# DUF4304 domain-containing protein (Bacteroidales): minibinder interface notes

The target is a DUF4304 domain-containing protein from Bacteroidales, and the sequence used here may be only one domain of it. DUF marks a protein family whose function is unknown. The binder is a 64-residue helical minibinder.

No one has measured binding here; the structures and the effects of every swap alike come from a prediction model.

Target sequence: MRNGNIISIAAQLGWTVSAQYKEGKLFFDFHRNTLSGVPFTFTAEMKDGKVSNLVKEIESFVEAIEPETCASEWMVQSGAVAPSRFRQAVSDMDAIRTDAWLLACQLAEADGQSVLAGLPWNQWN

Starting binder sequence: DVFERIVERARDEEDWEALAQFARGYGKIVERDADPEERAELQRRLENIEREAEERLEEEERRR

In silico complex, binder last:
């Protein structure tokens, strides 16, 4: 599979994807709005051009998300005090964690199918 | 400062779910980041706040 397939799989799960090279390294930016409409983006490197490494990077991002802690940090940093806004932030981050986990799962599944079929996964263009 | 205002506001609005969630979330920040001198006291306060919130949620459930 090619990078276009990564973009297509992510789009089916609600992520807008852009890829960029920086100093010879390949990074993917995954963007979506949260359930409450707030823009959210995370970046993951596809080390050595291997989708399996991209999957590992996304899984590490997912493992770092603790929704109540993320929302608490946001409240303290922003000075927001409204409980309803806090609960919304918790819900938003919980959904982001779930959606990023599903993305990693779908990319891993597609990568496994591509490897078994002998198809290149990370071919540019 | 912001911590006290968040807690006060959640109590005023009787938003016990938010109070419990904040106590848990901020508790992890304290566990990671607080100075050792302050950590135990802050953790005790946050545990008490969480217990308060959970008790109030249970009361609301019983009233239904």
């Amino acid at each position: 599979m090619r990078n276009g397939n990564i973009i297509s799989i992510a789009a089916q799960l609600g992520w807008t994807v852009s890829a960029q090279y920086k100093e010879g390294k390949l990074f993917f930016d995954f963007h979506r709005n949260t359930l409450s409409g707030v823009p959210f983006t995370f970046t993951a490197e596809m080390k050595d051009g291997k989708v399996s490494n991209l999957v590992k990077e996304i899984e590490s991002f997912v493992e770092a998300i603790e929704p109540e802690t993320c929302a608490s940090e946001w409240m303290v940093q922003s000075g927001a005090v409204a409980p309803s806004r806090f609960r919304q932030a918790v819900s938003d981050m919980d959904a982001i964690r779930t959606d990023a986990w599903l993305l990693a799962c779908q990319l891993a599944e597609a990568d496994g199918q591509s490897v078994l079929a002998g198809l290149p996964w990370n071919q540019w263009n | 400062d912001v911590f006290e205002r968040i807690v006060e506001r959640a109590r005023d609005e009787e938003d016990w779910e938010a109070l419990a969630q904040f106590a848990r979330g901020y508790g992890k920040i304290v566990e990671r980041d607080a100075d050792p001198e302050e950590r135990a006291e802050l953790q005790r306060r946050l545990e008490n706040i969480e217990r308060e919130a959970e008790e109030r949620l249970e009361e609301e459930e019983r009233r239904r």

## The site on the target

The site runs along a helical stretch from Glu68 to Ser78, through a loop from Gly79 to Ala82, and into a second helical stretch from Pro83 to Val90. It mixes greasy surface (Met75, Val76, Val81, Pro83, Phe86) with charge: Glu66, Glu68 and Glu73 are acidic, Arg87 is basic.

Two binder helices, joined by a loop, face this surface, and a third follows them. Each mutant below is compared with the reference, meaning the best design so far. A mutant replaces the reference only when it is predicted to be better.

## Start of binder helix 1, by target Val76

The first mutant carries V2R. Binder Val2 sits near the start of helix 1 and makes only slight contact with target Met75 and Val76. Introduced into the binder, V2R gives a predicted affinity that is improved, and the mutant becomes the reference. The Arg2 side chain hydrogen-bonds to the backbone of target Val76, and binder Arg9 now also touches Ala82. A likely reason is that arginine is long and polar, so it can make a hydrogen bond that valine's side chain cannot.

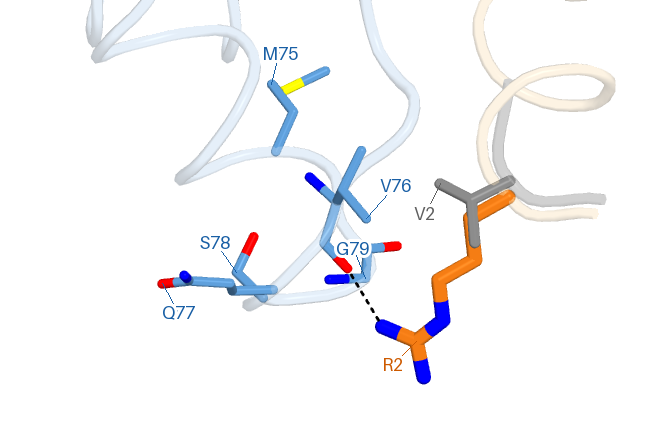
Close-up of V2R, with the old side chain gray, the new one orange and target residues Met75, Val76, Gln77, Ser78 and Gly79 blue. In every panel, a dashed line is a polar contact in that particular model; the description keeps to bonds found in a majority of the models.

## Binder helix 2, along target Glu66 to Val76

The next mutant carries K28Y. Binder Lys28, on helix 2, lies against target Glu66 and forms a salt bridge with it. Our model estimates that K28Y diminishes binding, so the reference stays. Tyr28 touches Glu66 and Thr69, but the salt bridge is gone, as is the backbone hydrogen bond from binder Tyr26 to Ser72. Losing a positive charge beside an acid probably costs more than the ring's extra contact returns.

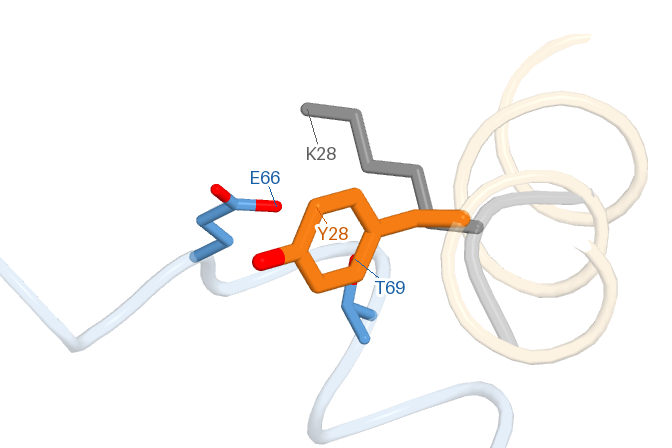
Close-up of K28Y beside target residues Glu66 and Thr69.

Next comes Q21H. Binder Gln21, also on helix 2, rests against target Glu68 and Phe86. The predicted effect of Q21H on binding, judged against the reference, is an improvement, and His21 is carried forward. It hydrogen-bonds to Glu68 and still lies against Phe86. Elsewhere, binder Glu17 gains a salt bridge with Arg87 and Phe22 a backbone hydrogen bond to Ser72, while Ala18 loses Pro83 and Ile29 loses Ser72. Histidine perhaps suits this spot because it is both polar and aromatic, facing an acid and a phenyl ring.

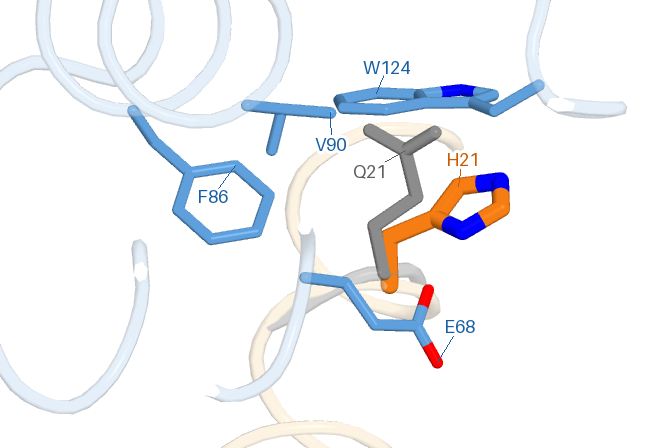
Close-up of Q21H with target residues Glu68, Phe86, Val90 and Trp124.

The following mutant carries Y26H. Binder Tyr26 makes a backbone hydrogen bond to target Ser72 and packs against Ser72 and Val76. Introduced into this reference, Y26H gives a predicted affinity that is badly compromised, and it is dropped. His26 keeps only glancing contact with Ser72 and Val76, and the backbone hydrogen bond is lost. The smaller ring probably covers less of the surface in this setting.

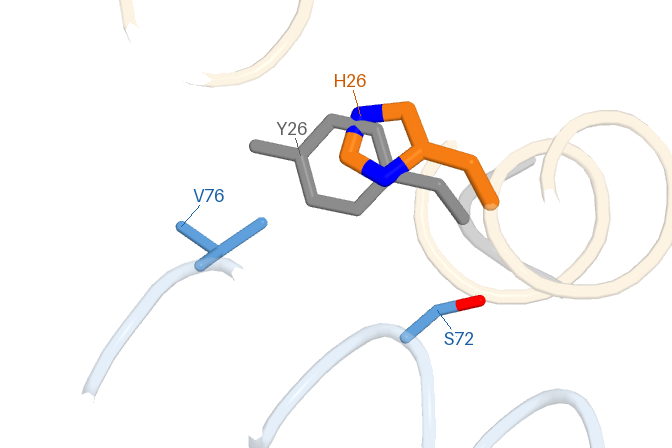
Close-up of Y26H with target residues Ser72 and Val76.

## Both binder helices, around target Ser72 to Arg87

Four swaps arrive together: R9P, A18V, F22T and R32E. In the reference, Arg9 packs on target Val81 and Ala82, and Ala18 lightly touches Pro83, Phe86 and Arg87. Phe22 lies against Ser72, Val76 and Phe86, with a backbone hydrogen bond to Ser72, and Arg32 pairs with Glu73. Our model estimates that the set strongly diminishes binding, so the reference stands. It gives no dependable placement for this mutant, so there are no new contacts to read. The swaps cannot be separated, though R32E does set an acid where a base had met Glu73.

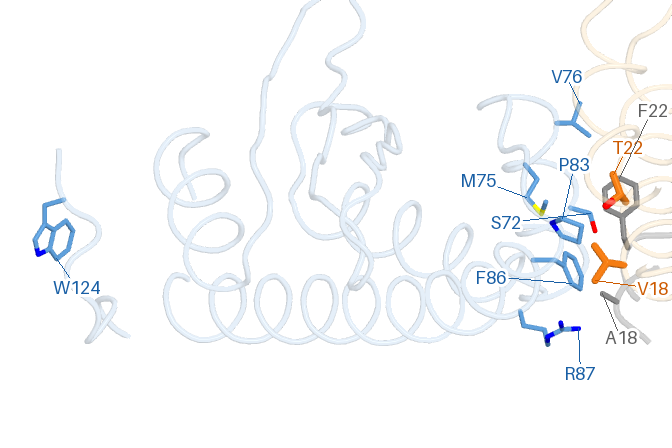
Close-up of F22T and A18V, with target residues including Ser72, Val76, Pro83, Phe86 and Arg87.

R9S tests position 9 alone, where Arg9 covers target Val81 and Ala82. The predicted effect of R9S on binding, judged against the reference, is a reduction, and Arg9 remains. The Ser9 side chain hydrogen-bonds to the backbone of Val81 and still touches that residue, but contact with Ala82 is lost. Serine is much shorter than arginine, so reduced coverage is the plausible cause, despite small contact gains by binder Lys28 and Ile29.

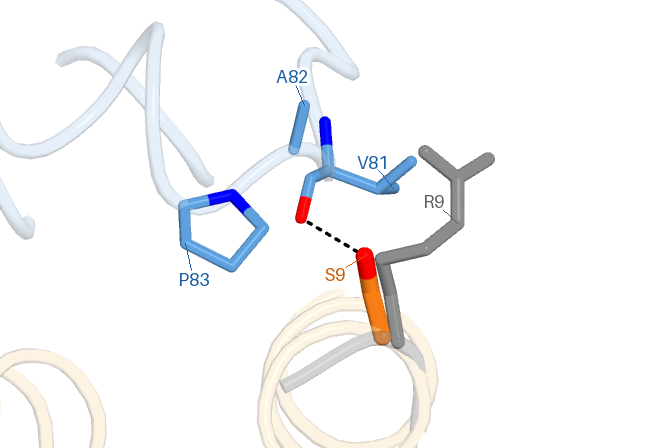
Close-up of R9S with target residues Val81, Ala82 and Pro83.

Another mutant combines R2N, R9W, E13M and I29H. Arg2 hydrogen-bonds to the backbone of target Val76 and Gln77 and packs on Val76 and Gly79. Arg9 covers Val81 and Ala82, Glu13 rests on Pro83, and Ile29 touches Thr69 and Glu73. Introduced together, the four give a predicted affinity that is compromised, and none is kept. Asn2 loses the bond to Gln77, Trp9 adds contact with Pro83, Met13 stays on Pro83, and His29 hydrogen-bonds to Glu73 but leaves Thr69. Most contacts survive, so they do not settle which swap does the harm.

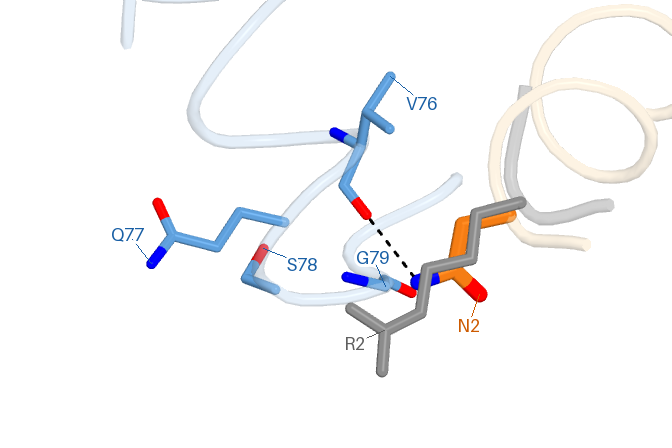
Close-up of R2N with target residues Val76, Gln77, Ser78 and Gly79.

F22K changes one residue in the middle of helix 2. Phe22 packs on target Ser72, Val76 and Phe86 and makes a backbone hydrogen bond to Ser72. Our model estimates that F22K strongly diminishes binding, so Phe22 stays. The mutant has no reliable pose. The likely problem is a charged, flexible side chain replacing an aromatic one at a largely greasy contact.

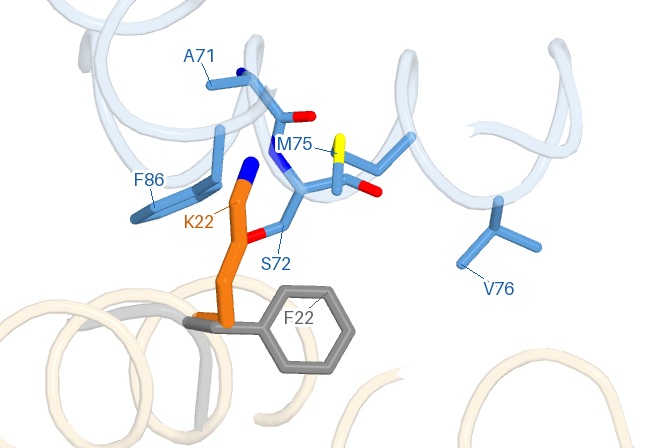
Close-up of F22K, laid onto the earlier design's pose, with target residues including Ser72, Val76 and Phe86.

The next set is E17L, R24E, Y26K and I29L, all on helix 2. Glu17 pairs with target Arg87, and Arg24 with Glu68. Tyr26 has its backbone hydrogen bond to Ser72 and packs on Ser72 and Val76; Ile29 touches Thr69 and Glu73. The predicted effect of the set on binding, judged against the reference, is a large reduction, and it is rejected. Again the binding pose is too uncertain to describe. E17L removes one charge pair and R24E puts an acid near Glu68, which may contribute, but no single swap can be blamed.

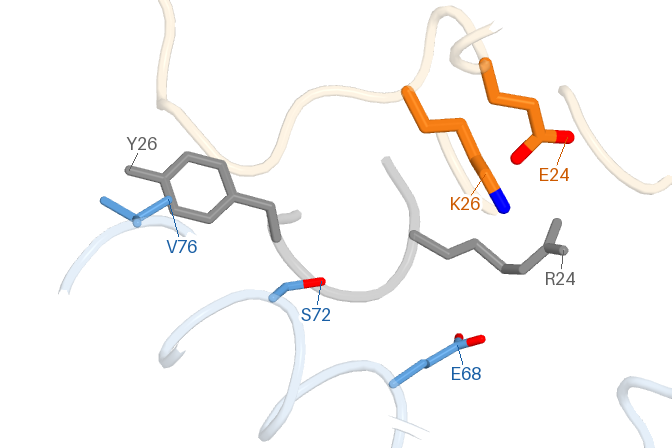
Close-up of Y26K and R24E, laid onto the earlier design's pose, with target residues Glu68, Ser72 and Val76.

E13L, D15F, F22Y and I29Y come next. Glu13 rests on target Pro83, while Asp15, in the loop between the helices, touches Pro83 and pairs with Arg87. Phe22 and Ile29 have the contacts already described. Introduced together, these swaps give a predicted affinity that is severely compromised, and the reference is unchanged. No trustworthy placement emerges. D15F removes the charge that meets Arg87, a possible factor, but the share of each swap is unknown.

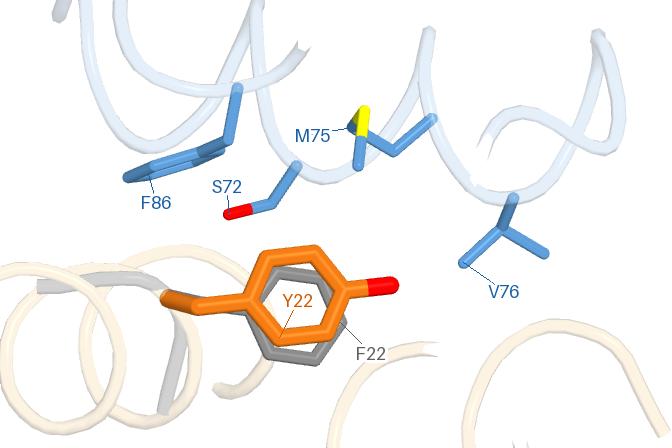
Close-up of F22Y, laid onto the earlier design's pose, with target residues Ser72, Met75, Val76 and Phe86.

## Binder helices 2 and 3, from target Glu68 to Arg87

This mutant joins H21R, Y26H, I29V and N48E. His21 hydrogen-bonds to target Glu68 and lies on Phe86, Tyr26 holds Ser72 and Val76, and Ile29 touches Thr69 and Glu73. Asn48, on helix 3, has no steady contact with the target. Our model estimates that the set boosts binding, and all four swaps enter the reference. Arg21 forms a salt bridge with Glu68 and packs on Glu68 and Phe86, although it sits near the like-charged Arg87. His26 this time keeps the backbone hydrogen bond to Ser72 and contact with Val76; Val29 keeps Glu73 only. Phe22 loses its backbone hydrogen bond and its contact with Val76. The new charge pair may help, but the credit belongs to the set.

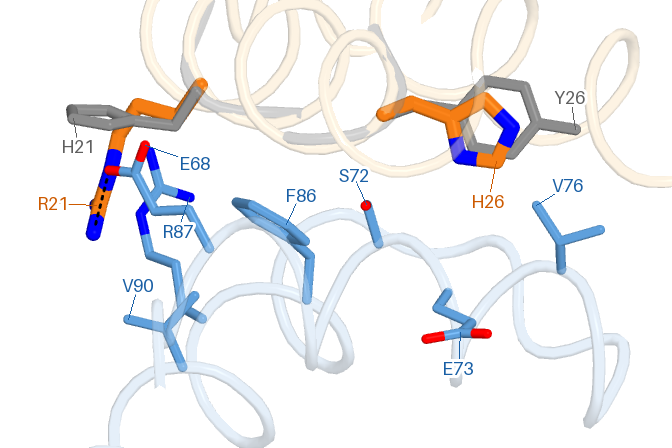
Close-up of H21R and Y26H, with target residues including Glu68, Ser72, Val76, Phe86 and Arg87.

## Binder helix 1, on target Val81 to Pro83

R9K returns to position 9, where Arg9 packs on target Val81 and Ala82. The predicted effect of R9K on binding, judged against the reference, is neutral, and Arg9 is retained. Lys9 still packs on Val81 but no longer on Ala82. Lysine shares arginine's length and positive charge, which may be why little changes.

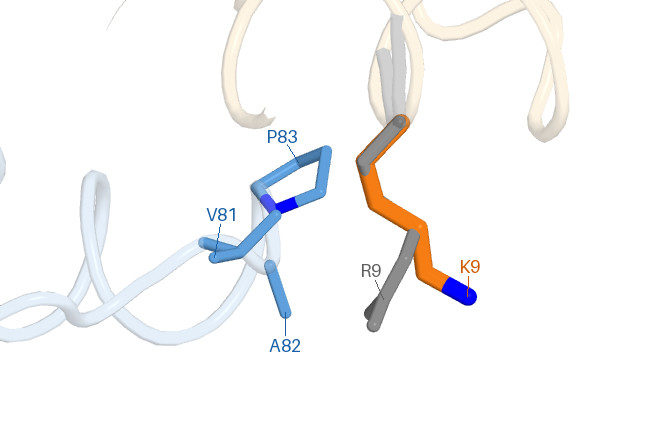
Close-up of R9K with target residues Val81, Ala82 and Pro83.

A further mutant holds R5Q, R9H, E13M and K28A. Arg5 only brushes target Val81, Arg9 covers Val81 and Ala82, Glu13 rests on Pro83, and Lys28 now packs on Thr69. Introduced together, they give a predicted affinity that is compromised, and the reference stays. All four new residues touch the same target residues as before. Phe22 regains its backbone hydrogen bond to Ser72, while Gly25 loses its own to Thr69. These contacts do not explain the drop.

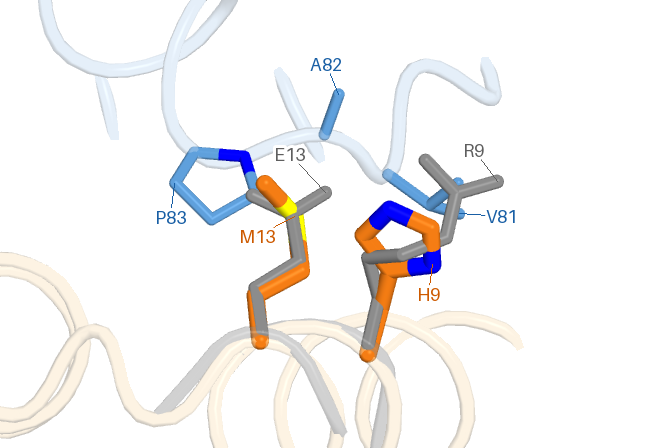
Close-up of R9H and E13M with target residues Val81, Ala82 and Pro83.

## Binder helix 3 and the target Glu68 corner

E50M lies on helix 3, where Glu50 has no steady contact with the target. Our model estimates that E50M does not change binding, and Glu50 is kept. Met50 makes no steady contact either, which fits a position away from the interface.

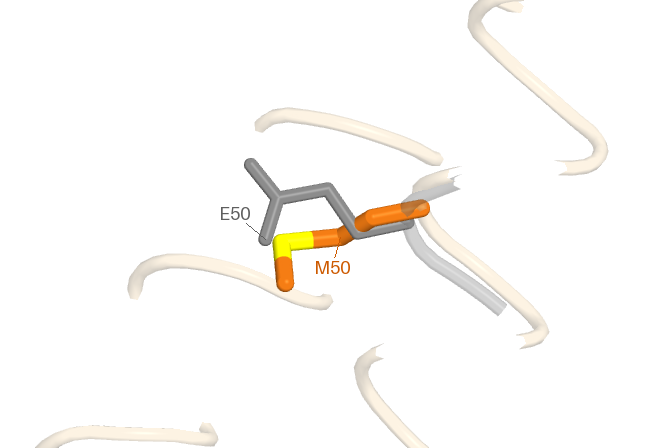
Close-up of E50M, where no target residue is close enough to be drawn.

R21Q tests position 21 alone. Arg21 packs on target Glu68 and Phe86, pairs with Glu68, and sits near Arg87. The predicted effect of R21Q on binding, judged against the reference, is a reduction, so Arg21 stays. Gln21 keeps both packing contacts but not the salt bridge, and binder Glu17 loses its pairing with Arg87. The missing positive charge opposite Glu68 is the likely reason.

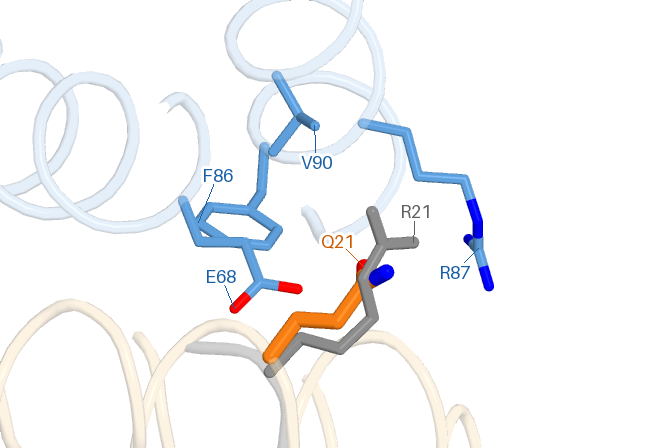
Close-up of R21Q with target residues Glu68, Phe86, Arg87 and Val90.

E54R is another helix 3 swap, at a residue with no steady target contact. Introduced into the binder, E54R gives a predicted affinity that is conserved, and Glu54 is retained. Arg54 does not reach the target. His26 gains a hydrogen bond to Ser72 and Arg24 loses its salt bridge with Glu68, shifts that come with no net predicted change.

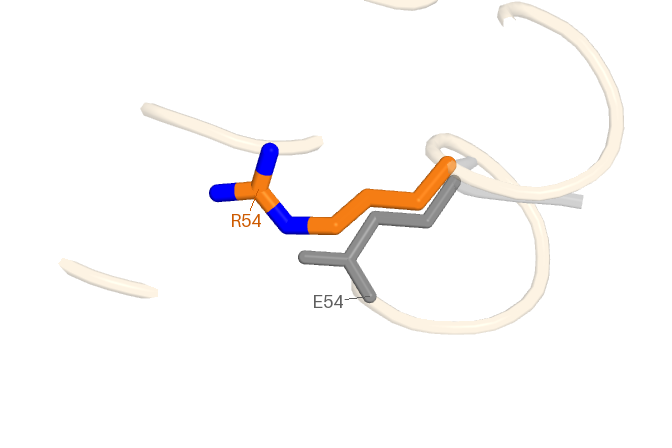
Close-up of E54R, where no target residue is close enough to be drawn.

The overall best is therefore the reference carrying V2R, H21R, Y26H, I29V and N48E, predicted to bind far better than the starting design.

Final binder sequence: DRFERIVERARDEEDWEALARFARGHGKVVERDADPEERAELQRRLEEIEREAEERLEEEERRR

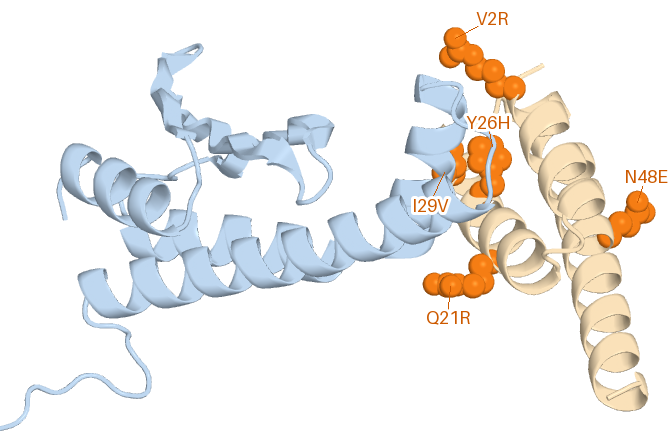
The whole final complex, target pale blue and binder pale orange, with the side chains that differ from the start as orange spheres.

## What this target wants from a binder

The predictions favor a binder that matches the site's charges while keeping its greasy contacts covered. At position 21, facing Glu68 and Phe86, they favor a side chain that can engage the acid and still pack: histidine beats glutamine in one reference, and arginine beats it in another. Position 28, near Glu66 and Thr69, favors lysine over tyrosine; alanine appears only in a weaker group.

At position 2, a long polar arginine that reaches the backbone around Val76 is preferred to valine. Position 9, over Val81 and Ala82, accepts arginine or lysine, while serine seems too short. Proline, tryptophan and histidine there appear only in losing groups, so their own effects are unknown.

Phe22 looks central, and a lysine there is best avoided. Threonine and tyrosine were tried only in groups that fared much worse. Position 26 depends on its surroundings: histidine is very costly in one reference, yet part of an improved set in another. Valine at 29 also belongs to that set, so its own value is unproven.

Keeping Asp15 and Glu17 near Arg87, Arg24 near Glu68 and Arg32 near Glu73 is sensible on charge grounds, though none was tested alone. Helix 3 positions 50 and 54 have little predicted influence, so they offer freedom rather than affinity.